# Side-chain replacements in a minibinder against a hydrolase

The target is a hydrolase, possibly a single domain of it: MDTQQALTTEQLELLIIIDEIETFDRVHPDNMPAGGIKEILNNNGIMSPEDFSRIANVLGYYGYIHNGDELTVDGKQYIELFKEYLKQKSEDIKIERVSFSLLNIEKLNLTLFDSLGKISFLENIGEISSLIKDVAQAIKRAKHK

The starting binder had 75 residues: SRELLREFRELFREFKREYRELGKDDEEELREKFKGKSPQEQIKIQFAMQSDRYIMFLIMLIFLFIIFALQKAIS

Co-folded model of the target and the binder:
Amino acid sequence: MDTQQALTTEQLELLIIIDEIETFDRVHPDNMPAGGIKEILNNNGIMSPEDFSRIANVLGYYGYIHNGDELTVDGKQYIELFKEYLKQKSEDIKIERVSFSLLNIEKLNLTLFDSLGKISFLENIGEISSLIKDVAQAIKRAKHK
Amino acid sequence: SRELLREFRELFREFKREYRELGKDDEEELREKFKGKSPQEQIKIQFAMQSDRYIMFLIMLIFLFIIFALQKAIS
Repeated sequence: MDTQQALTTEQLELLIIIDEIETFDRVHPDNMPAGGIKEILNNNGIMSPEDFSRIANVLGYYGYIHNGDELTVDGKQYIELFKEYLKQKSEDIKIERVSFSLLNIEKLNLTLFDSLGKISFLENIGEISSLIKDVAQAIKRAKHK
Repeated sequence: SRELLREFRELFREFKREYRELGKDDEEELREKFKGKSPQEQIKIQFAMQSDRYIMFLIMLIFLFIIFALQKAIS
């Protein structure tokens, strides 16, 4: 089977979710919920377990994941190509800040779990919220042109 | 705190709603642009068309992880 397939939106979403959770688990190995990826997605209204399984089967068929929830080398390559593209696009809306925000979230999670209620976490929330609103406005403007 | 957790849940729900609206018509347009293209070209077209949606989705996940961290800290 050819592993280079253009993905549907929900297939790309799940691939991204798995990559981000693997990154989070690497940084915070003791803090991952026992119920795993499916429980987090369902509890926050992102994806039902039924949809997760359906989409994961397709990603598995394409060779992008294995065991239903782990990235293969090909899956990681797909994500890295996409992240490179996001970096190239970032000049208009500071997408490098989104990549730095993922690293900052890891730092915020470490700070939060190690030292509850740290002021540095609260100080960053305003900037993160402002960045998110700017990105959303830029995306809405581009979509409606 | 509990107030902060509620604020982030509200922002998360707002972004989820906007994200769903952003991507409603992309699938048919993707199929049309994929016609006559190699697999490698199709992936580049998908990245170009869905990059804004993907950026917004990544930001949603960041909010989700912040919400999870806040819930853990409270409990």

The site was mostly helical and hydrophobic. One patch on the target included Tyr78, Leu81, Phe82 and Tyr85, and another included Phe121, Ile132 and Val135. A further helix mixed Ile16, Ile17 and Ile21 with the acidic Glu13 and Glu20. The binder met these surfaces with two helices, the second supplying most of the packing.

All structures and binding effects described here were computed, not measured. Each variant replaced binder residues in the current lead, the best design up to that point.

## 1. Leucine 61 to tyrosine

With the starting design as the baseline, leucine 61 to tyrosine sharply lowered predicted affinity. On the second helix, Leu61 had packed against target Ile17 and Glu20. The variant yielded no reliable bound structure, so a poor fit for the larger ring is only an inference. Leucine stayed.

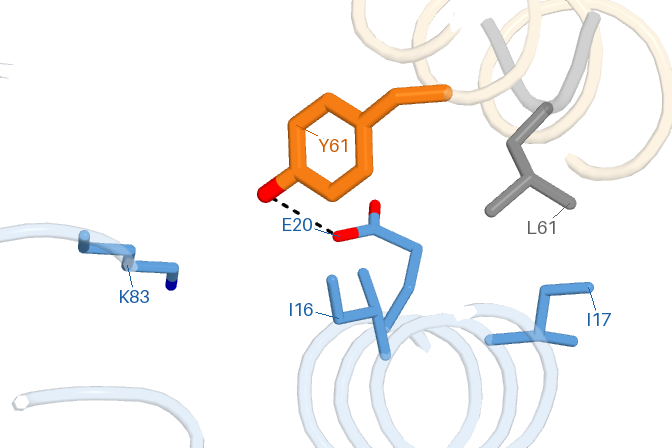
Leucine 61 (gray) to tyrosine (orange), with target Ile16, Ile17 and Glu20 in blue. The close-ups each come from a single predicted structure, whose polar contacts are dashed; the text goes by what most predictions agree on, which may be fewer bonds.

## 2. Tyrosine 54 to histidine

Tyrosine 54 to histidine was classed as affinity-enhancing in the prediction. Tyr54, on the second helix, had rested on target Phe82 and Leu86. The smaller histidine ring kept Phe82 and exchanged Leu86 for Leu12, while binder Leu58 and Phe68 gained packing. The benefit may have come from these wider adjustments. This variant became the current lead.

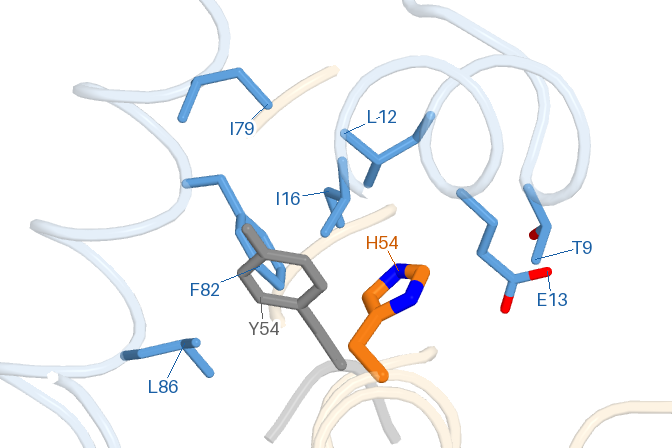
Tyrosine 54 to histidine, with target Leu12, Phe82 and Leu86.

## 3. Phenylalanine 15 to methionine

For phenylalanine 15 to methionine, predicted binding weakened relative to the current lead. Phe15, on the first helix, had covered target Ile132 and Ala136. Methionine reached only Ile132, which binder Ile59 and Ile62 no longer touched. A flexible chain may have supported this cluster less well than a ring. Phenylalanine was retained.

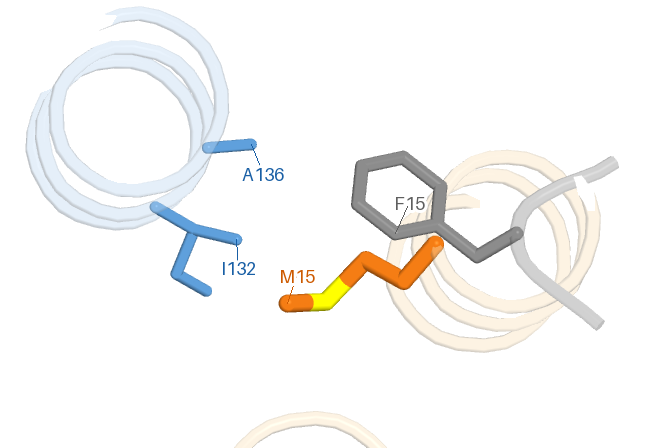
Phenylalanine 15 to methionine, with target Ile132 and Ala136.

## 4. Glycine 23 to lysine and glutamine 50 to alanine

With glycine 23 to lysine and glutamine 50 to alanine, the modelled interaction was reinforced. Gly23 had made no lasting contact, whereas lysine formed a salt bridge from the first helix to target Glu13. On the second helix, Ala50 gave up glutamine's hydrogen bond to target Thr9 and packed against Phe82. Either replacement could have helped, and both were carried forward.

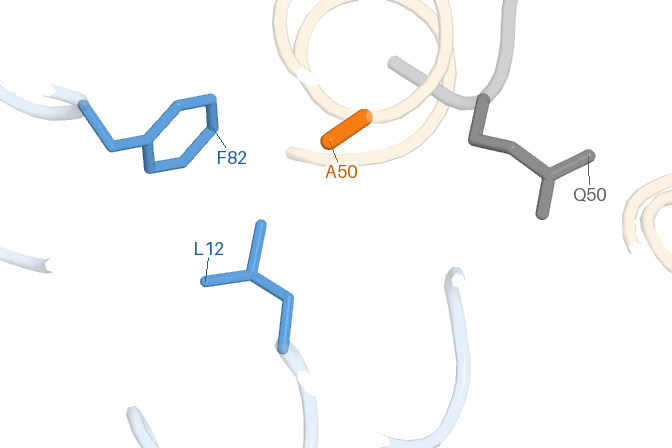
Glutamine 50 to alanine, with target Leu12 and Phe82 and the old binder superimposed on the new pose.

## 5. Serine 51 to alanine

The serine 51 to alanine variant was predicted to bind more tightly than the current lead. Ser51 had touched target Tyr85 and hydrogen-bonded to Lys89; alanine kept only the Tyr85 contact. Alanine favors helices and suits an aromatic neighbor, which may have outweighed the lost bond. Ala51 joined the lead.

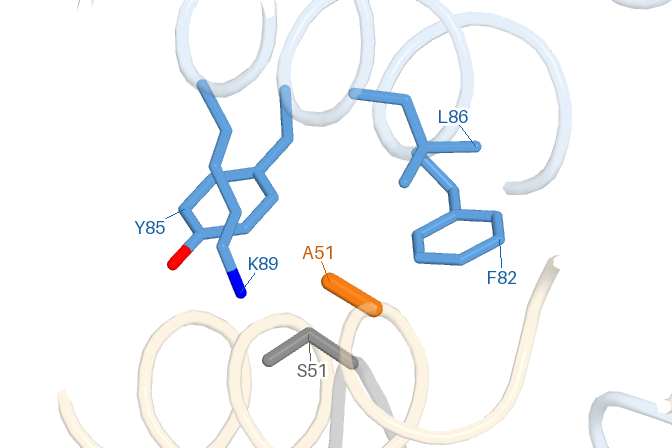
Serine 51 to alanine, with target Tyr85 and Lys89.

## 6. Alanine 50 to glycine

Against the current lead, alanine 50 to glycine lowered predicted affinity. Alanine's methyl group had packed on target Phe82, but glycine only grazed Phe82 and Leu12. The loss probably reflected poorer packing and perhaps a more flexible helix. Alanine stayed.

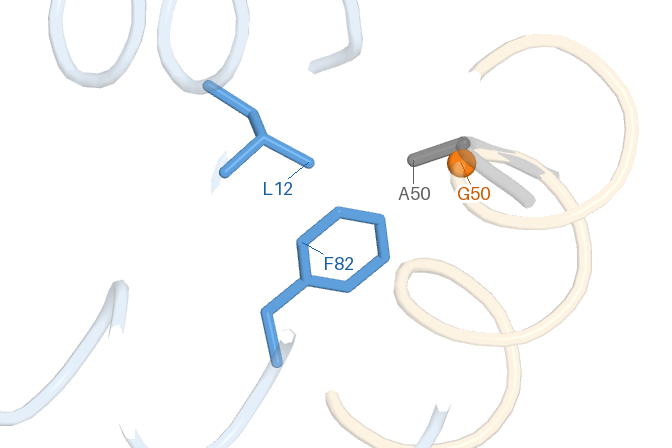
Alanine 50 to glycine, with target Leu12 and Phe82.

## 7. Phenylalanine 15 to tyrosine and isoleucine 62 to glutamate

Phenylalanine 15 to tyrosine, paired with isoleucine 62 to glutamate, was computed to be roughly affinity-neutral. Phe15 had by now settled on target Val135 and Ile139, while tyrosine found no stable partner. On the second helix, Glu62 touched target Asn109 in place of Leu116 and Phe121, and the binder shifted. The contacts do not explain why losing this hydrophobic packing cost so little. Neither replacement was kept.

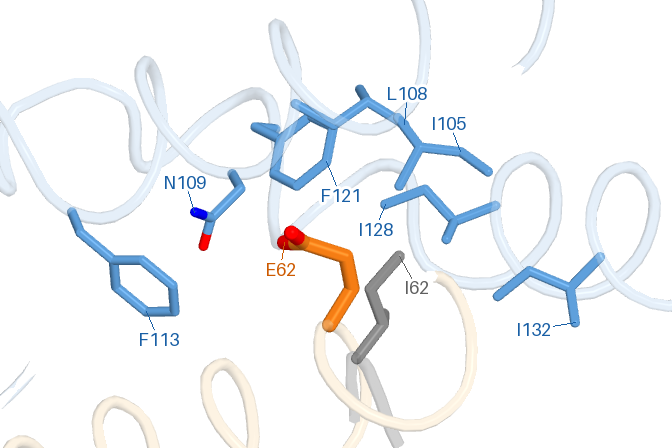
Isoleucine 62 to glutamate, with target Ile105, Leu108, Asn109 and Phe121.

## 8. Glutamate 27 to aspartate

For glutamate 27 to aspartate, predicted binding was essentially unchanged. Glu27, on the first helix, had hydrogen-bonded to target Thr8 and the backbone of Glu10. The shorter aspartate bonded to Thr9 instead. Both acids lay near Glu10's negative charge, so one polar arrangement apparently substituted for another. The lead kept glutamate.

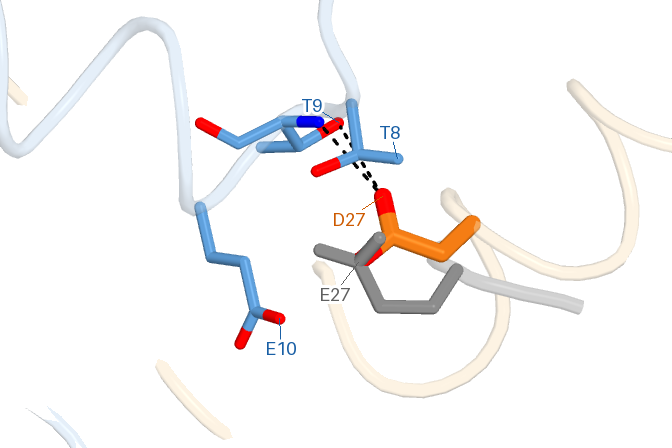
Glutamate 27 to aspartate, with target Thr8, Thr9 and Glu10.

## 9. Leucine 4 to aspartate

Leucine 4 to aspartate left the modelled interaction largely undisturbed. Near the binder's N terminus, Leu4 had only brushed target Ile125, and aspartate made no persistent contact. This peripheral position probably had little to lose. The replacement was not adopted.

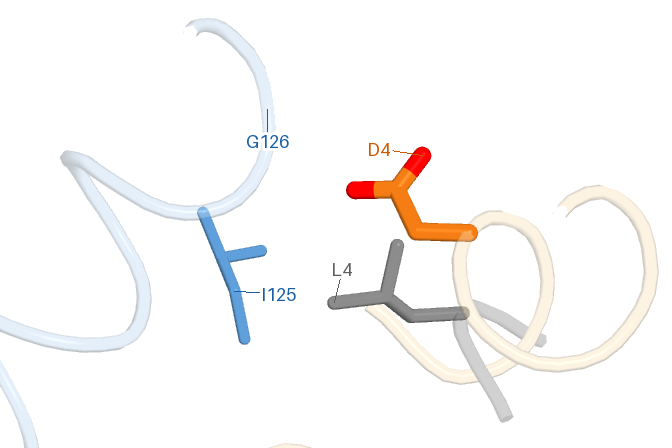
Leucine 4 to aspartate, with target Ile125 and Gly126.

## 10. Tyrosine 19 to asparagine and phenylalanine 47 to tyrosine

The variant combining tyrosine 19 to asparagine with phenylalanine 47 to tyrosine was predicted to bind far less tightly than the current lead. On the first helix, Tyr19 had packed against and hydrogen-bonded to target Glu13, which the shorter asparagine scarcely reached. On the second, Phe47 had nestled among target Tyr78, Leu81, Phe82 and Tyr85; tyrosine lost Leu81 and bonded to Gln4. The binder also moved. The blame could not be divided, and both replacements were dropped.

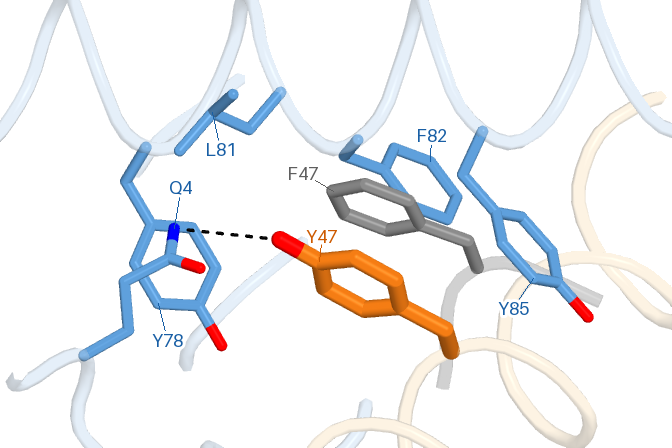
Phenylalanine 47 to tyrosine, with target Gln4, Tyr78, Leu81, Phe82 and Tyr85.

## 11. Phenylalanine 47 to isoleucine

Measured against the current lead's prediction, phenylalanine 47 to isoleucine greatly lowered computed affinity. Isoleucine touched the same target residues, but the binder shifted, and its Phe15 and Glu18 lost target Ile139. This aromatic patch seemed to need the shape of a flat ring as well as hydrophobicity. Phe47 remained.

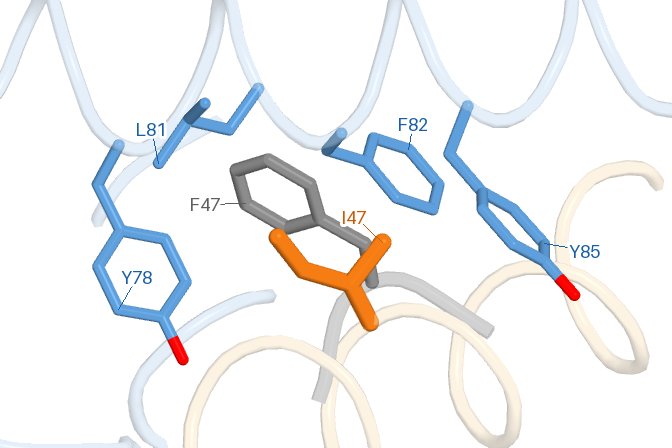
Phenylalanine 47 to isoleucine, with target Tyr78, Leu81, Phe82 and Tyr85.

## 12. Isoleucine 55 to leucine

Isoleucine 55 to leucine was classed as about neutral for predicted affinity. Ile55, on the second helix, had touched target Leu108, whereas leucine reached Leu102, Ile105, Val135 and Ile139. Binder Phe8, Phe15 and Glu18 lost contacts, possibly cancelling the gain. The lead kept isoleucine.

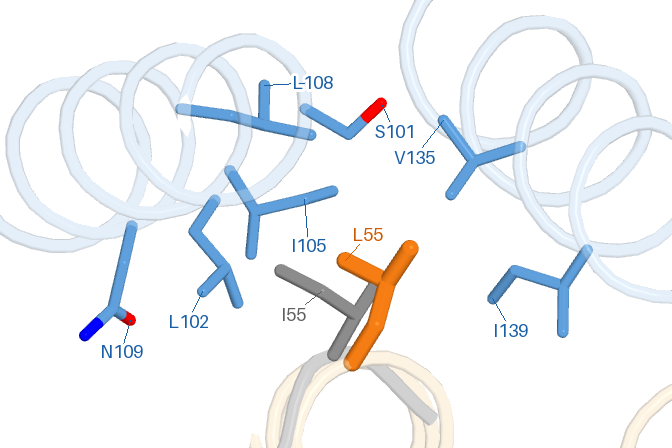
Isoleucine 55 to leucine, with target Leu102, Ile105, Leu108, Val135 and Ile139.

## 13. Lysine 23 to arginine

For lysine 23 to arginine, predicted binding stayed close to that of the current lead. Arginine preserved the salt bridge to target Glu13 and added packing against it, suggesting that either long, positive side chain could serve. Lysine stayed.

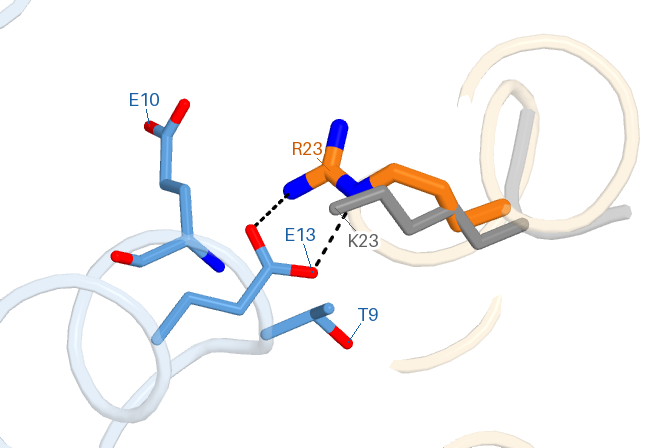
Lysine 23 to arginine, with target Thr9, Glu10 and Glu13.

## 14. Histidine 54 to tyrosine

Histidine 54 to tyrosine, a return to the starting residue, left the modelled interaction about as strong. In this lead, His54 touched target Leu86, while tyrosine touched both Phe82 and Leu86. Histidine's earlier advantage may have depended on its surroundings, since binder positions 50 and 51 had changed in the meantime. Histidine was retained.

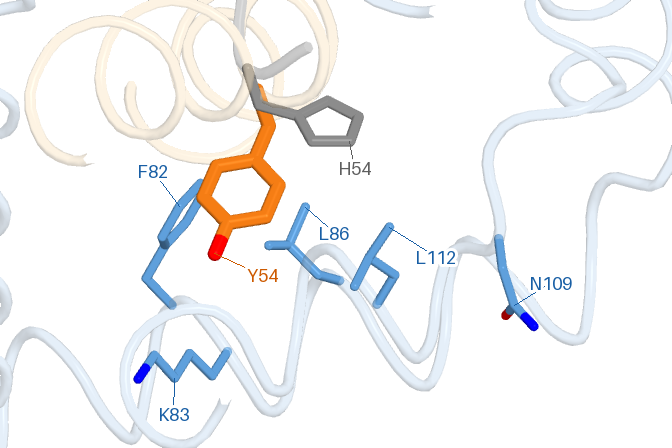
Histidine 54 to tyrosine, with target Phe82 and Leu86.

## 15. Alanine 48 to methionine and alanine 69 to arginine

The variant carrying alanine 48 to methionine and alanine 69 to arginine was predicted to bind less tightly than the current lead. Met48, like alanine, only skimmed target Tyr85. Near the end of the second helix, Ala69 had packed on target Leu122; arginine instead met Phe24 and Phe121 and hydrogen-bonded to the Leu112 backbone. The binder shifted, and its Ile62 and Phe65 lost packing partners. Arginine's bulk is a plausible cause, but it was not tested alone. Both alanines stayed.

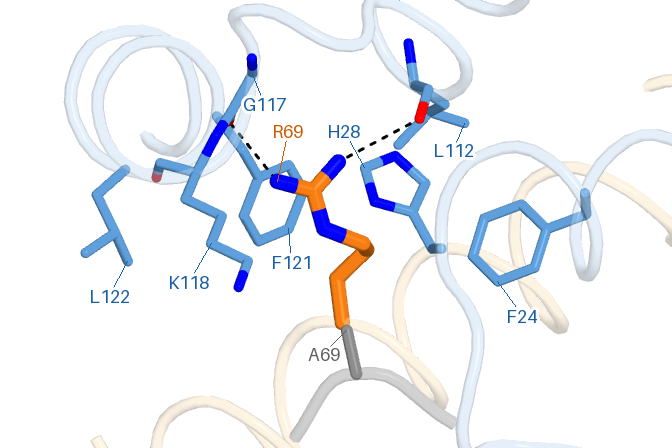
Alanine 69 to arginine, with target Phe24, Leu112, Phe121 and Leu122.

## 16. Leucine 61 to tyrosine

With the current lead as the baseline, leucine 61 to tyrosine lowered predicted affinity. Leu61 had bridged target Glu20 and Leu116. Tyrosine lay against Ile16, Ile17 and Glu20, the binder moved, and its Phe57 lost Ile17. The ring may have crowded this neighbor, consistent with the setback in variant 1. Leucine was kept.

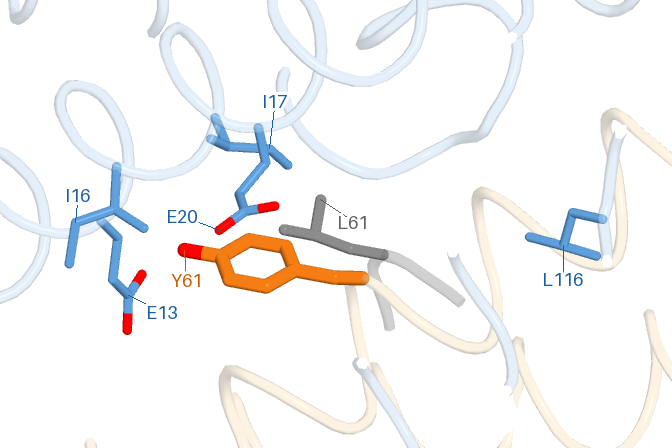
Leucine 61 to tyrosine, with target Ile16, Ile17, Glu20 and Leu116.

## The resulting design

Variant 5 was the best overall, with a confidently modelled interface and far better predicted binding than the start. It carried glycine 23 to lysine, glutamine 50 to alanine, serine 51 to alanine and tyrosine 54 to histidine.

Its sequence was: SRELLREFRELFREFKREYRELKKDDEEELREKFKGKSPQEQIKIQFAMAADRHIMFLIMLIFLFIIFALQKAIS

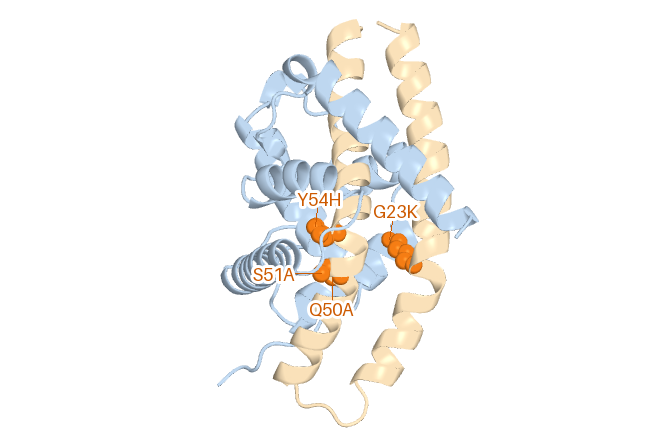
The whole complex, with the target pale blue, the binder pale orange and the side chains that differ from the start as orange spheres.

## What the target wants from a binder

The predictions favored a hydrophobic second helix with closely fitted side chains. Binder Phe47 suited the target's Tyr78, Leu81, Phe82 and Tyr85, alanines at 50 and 51 sat against Phe82 and Tyr85, and Leu61 fitted beside Glu20 and Leu116. Binder Phe57, Phe65 and Phe68 extended the packing along target Ile16 to Phe24, though they were never varied.

On the first helix, the favored design placed Phe15 against target Val135 and Ile139, with Tyr19 and a positive residue at 23 facing Glu13. Binder positions 4, 27, 54 and 55 tolerated the alternatives tried in that design.

The predictions argued against isoleucine at binder position 47, tyrosine at 61, glycine at 50 and methionine at 15. They also disfavored Asn19 with Tyr47, and Met48 with Arg69, but only as pairs.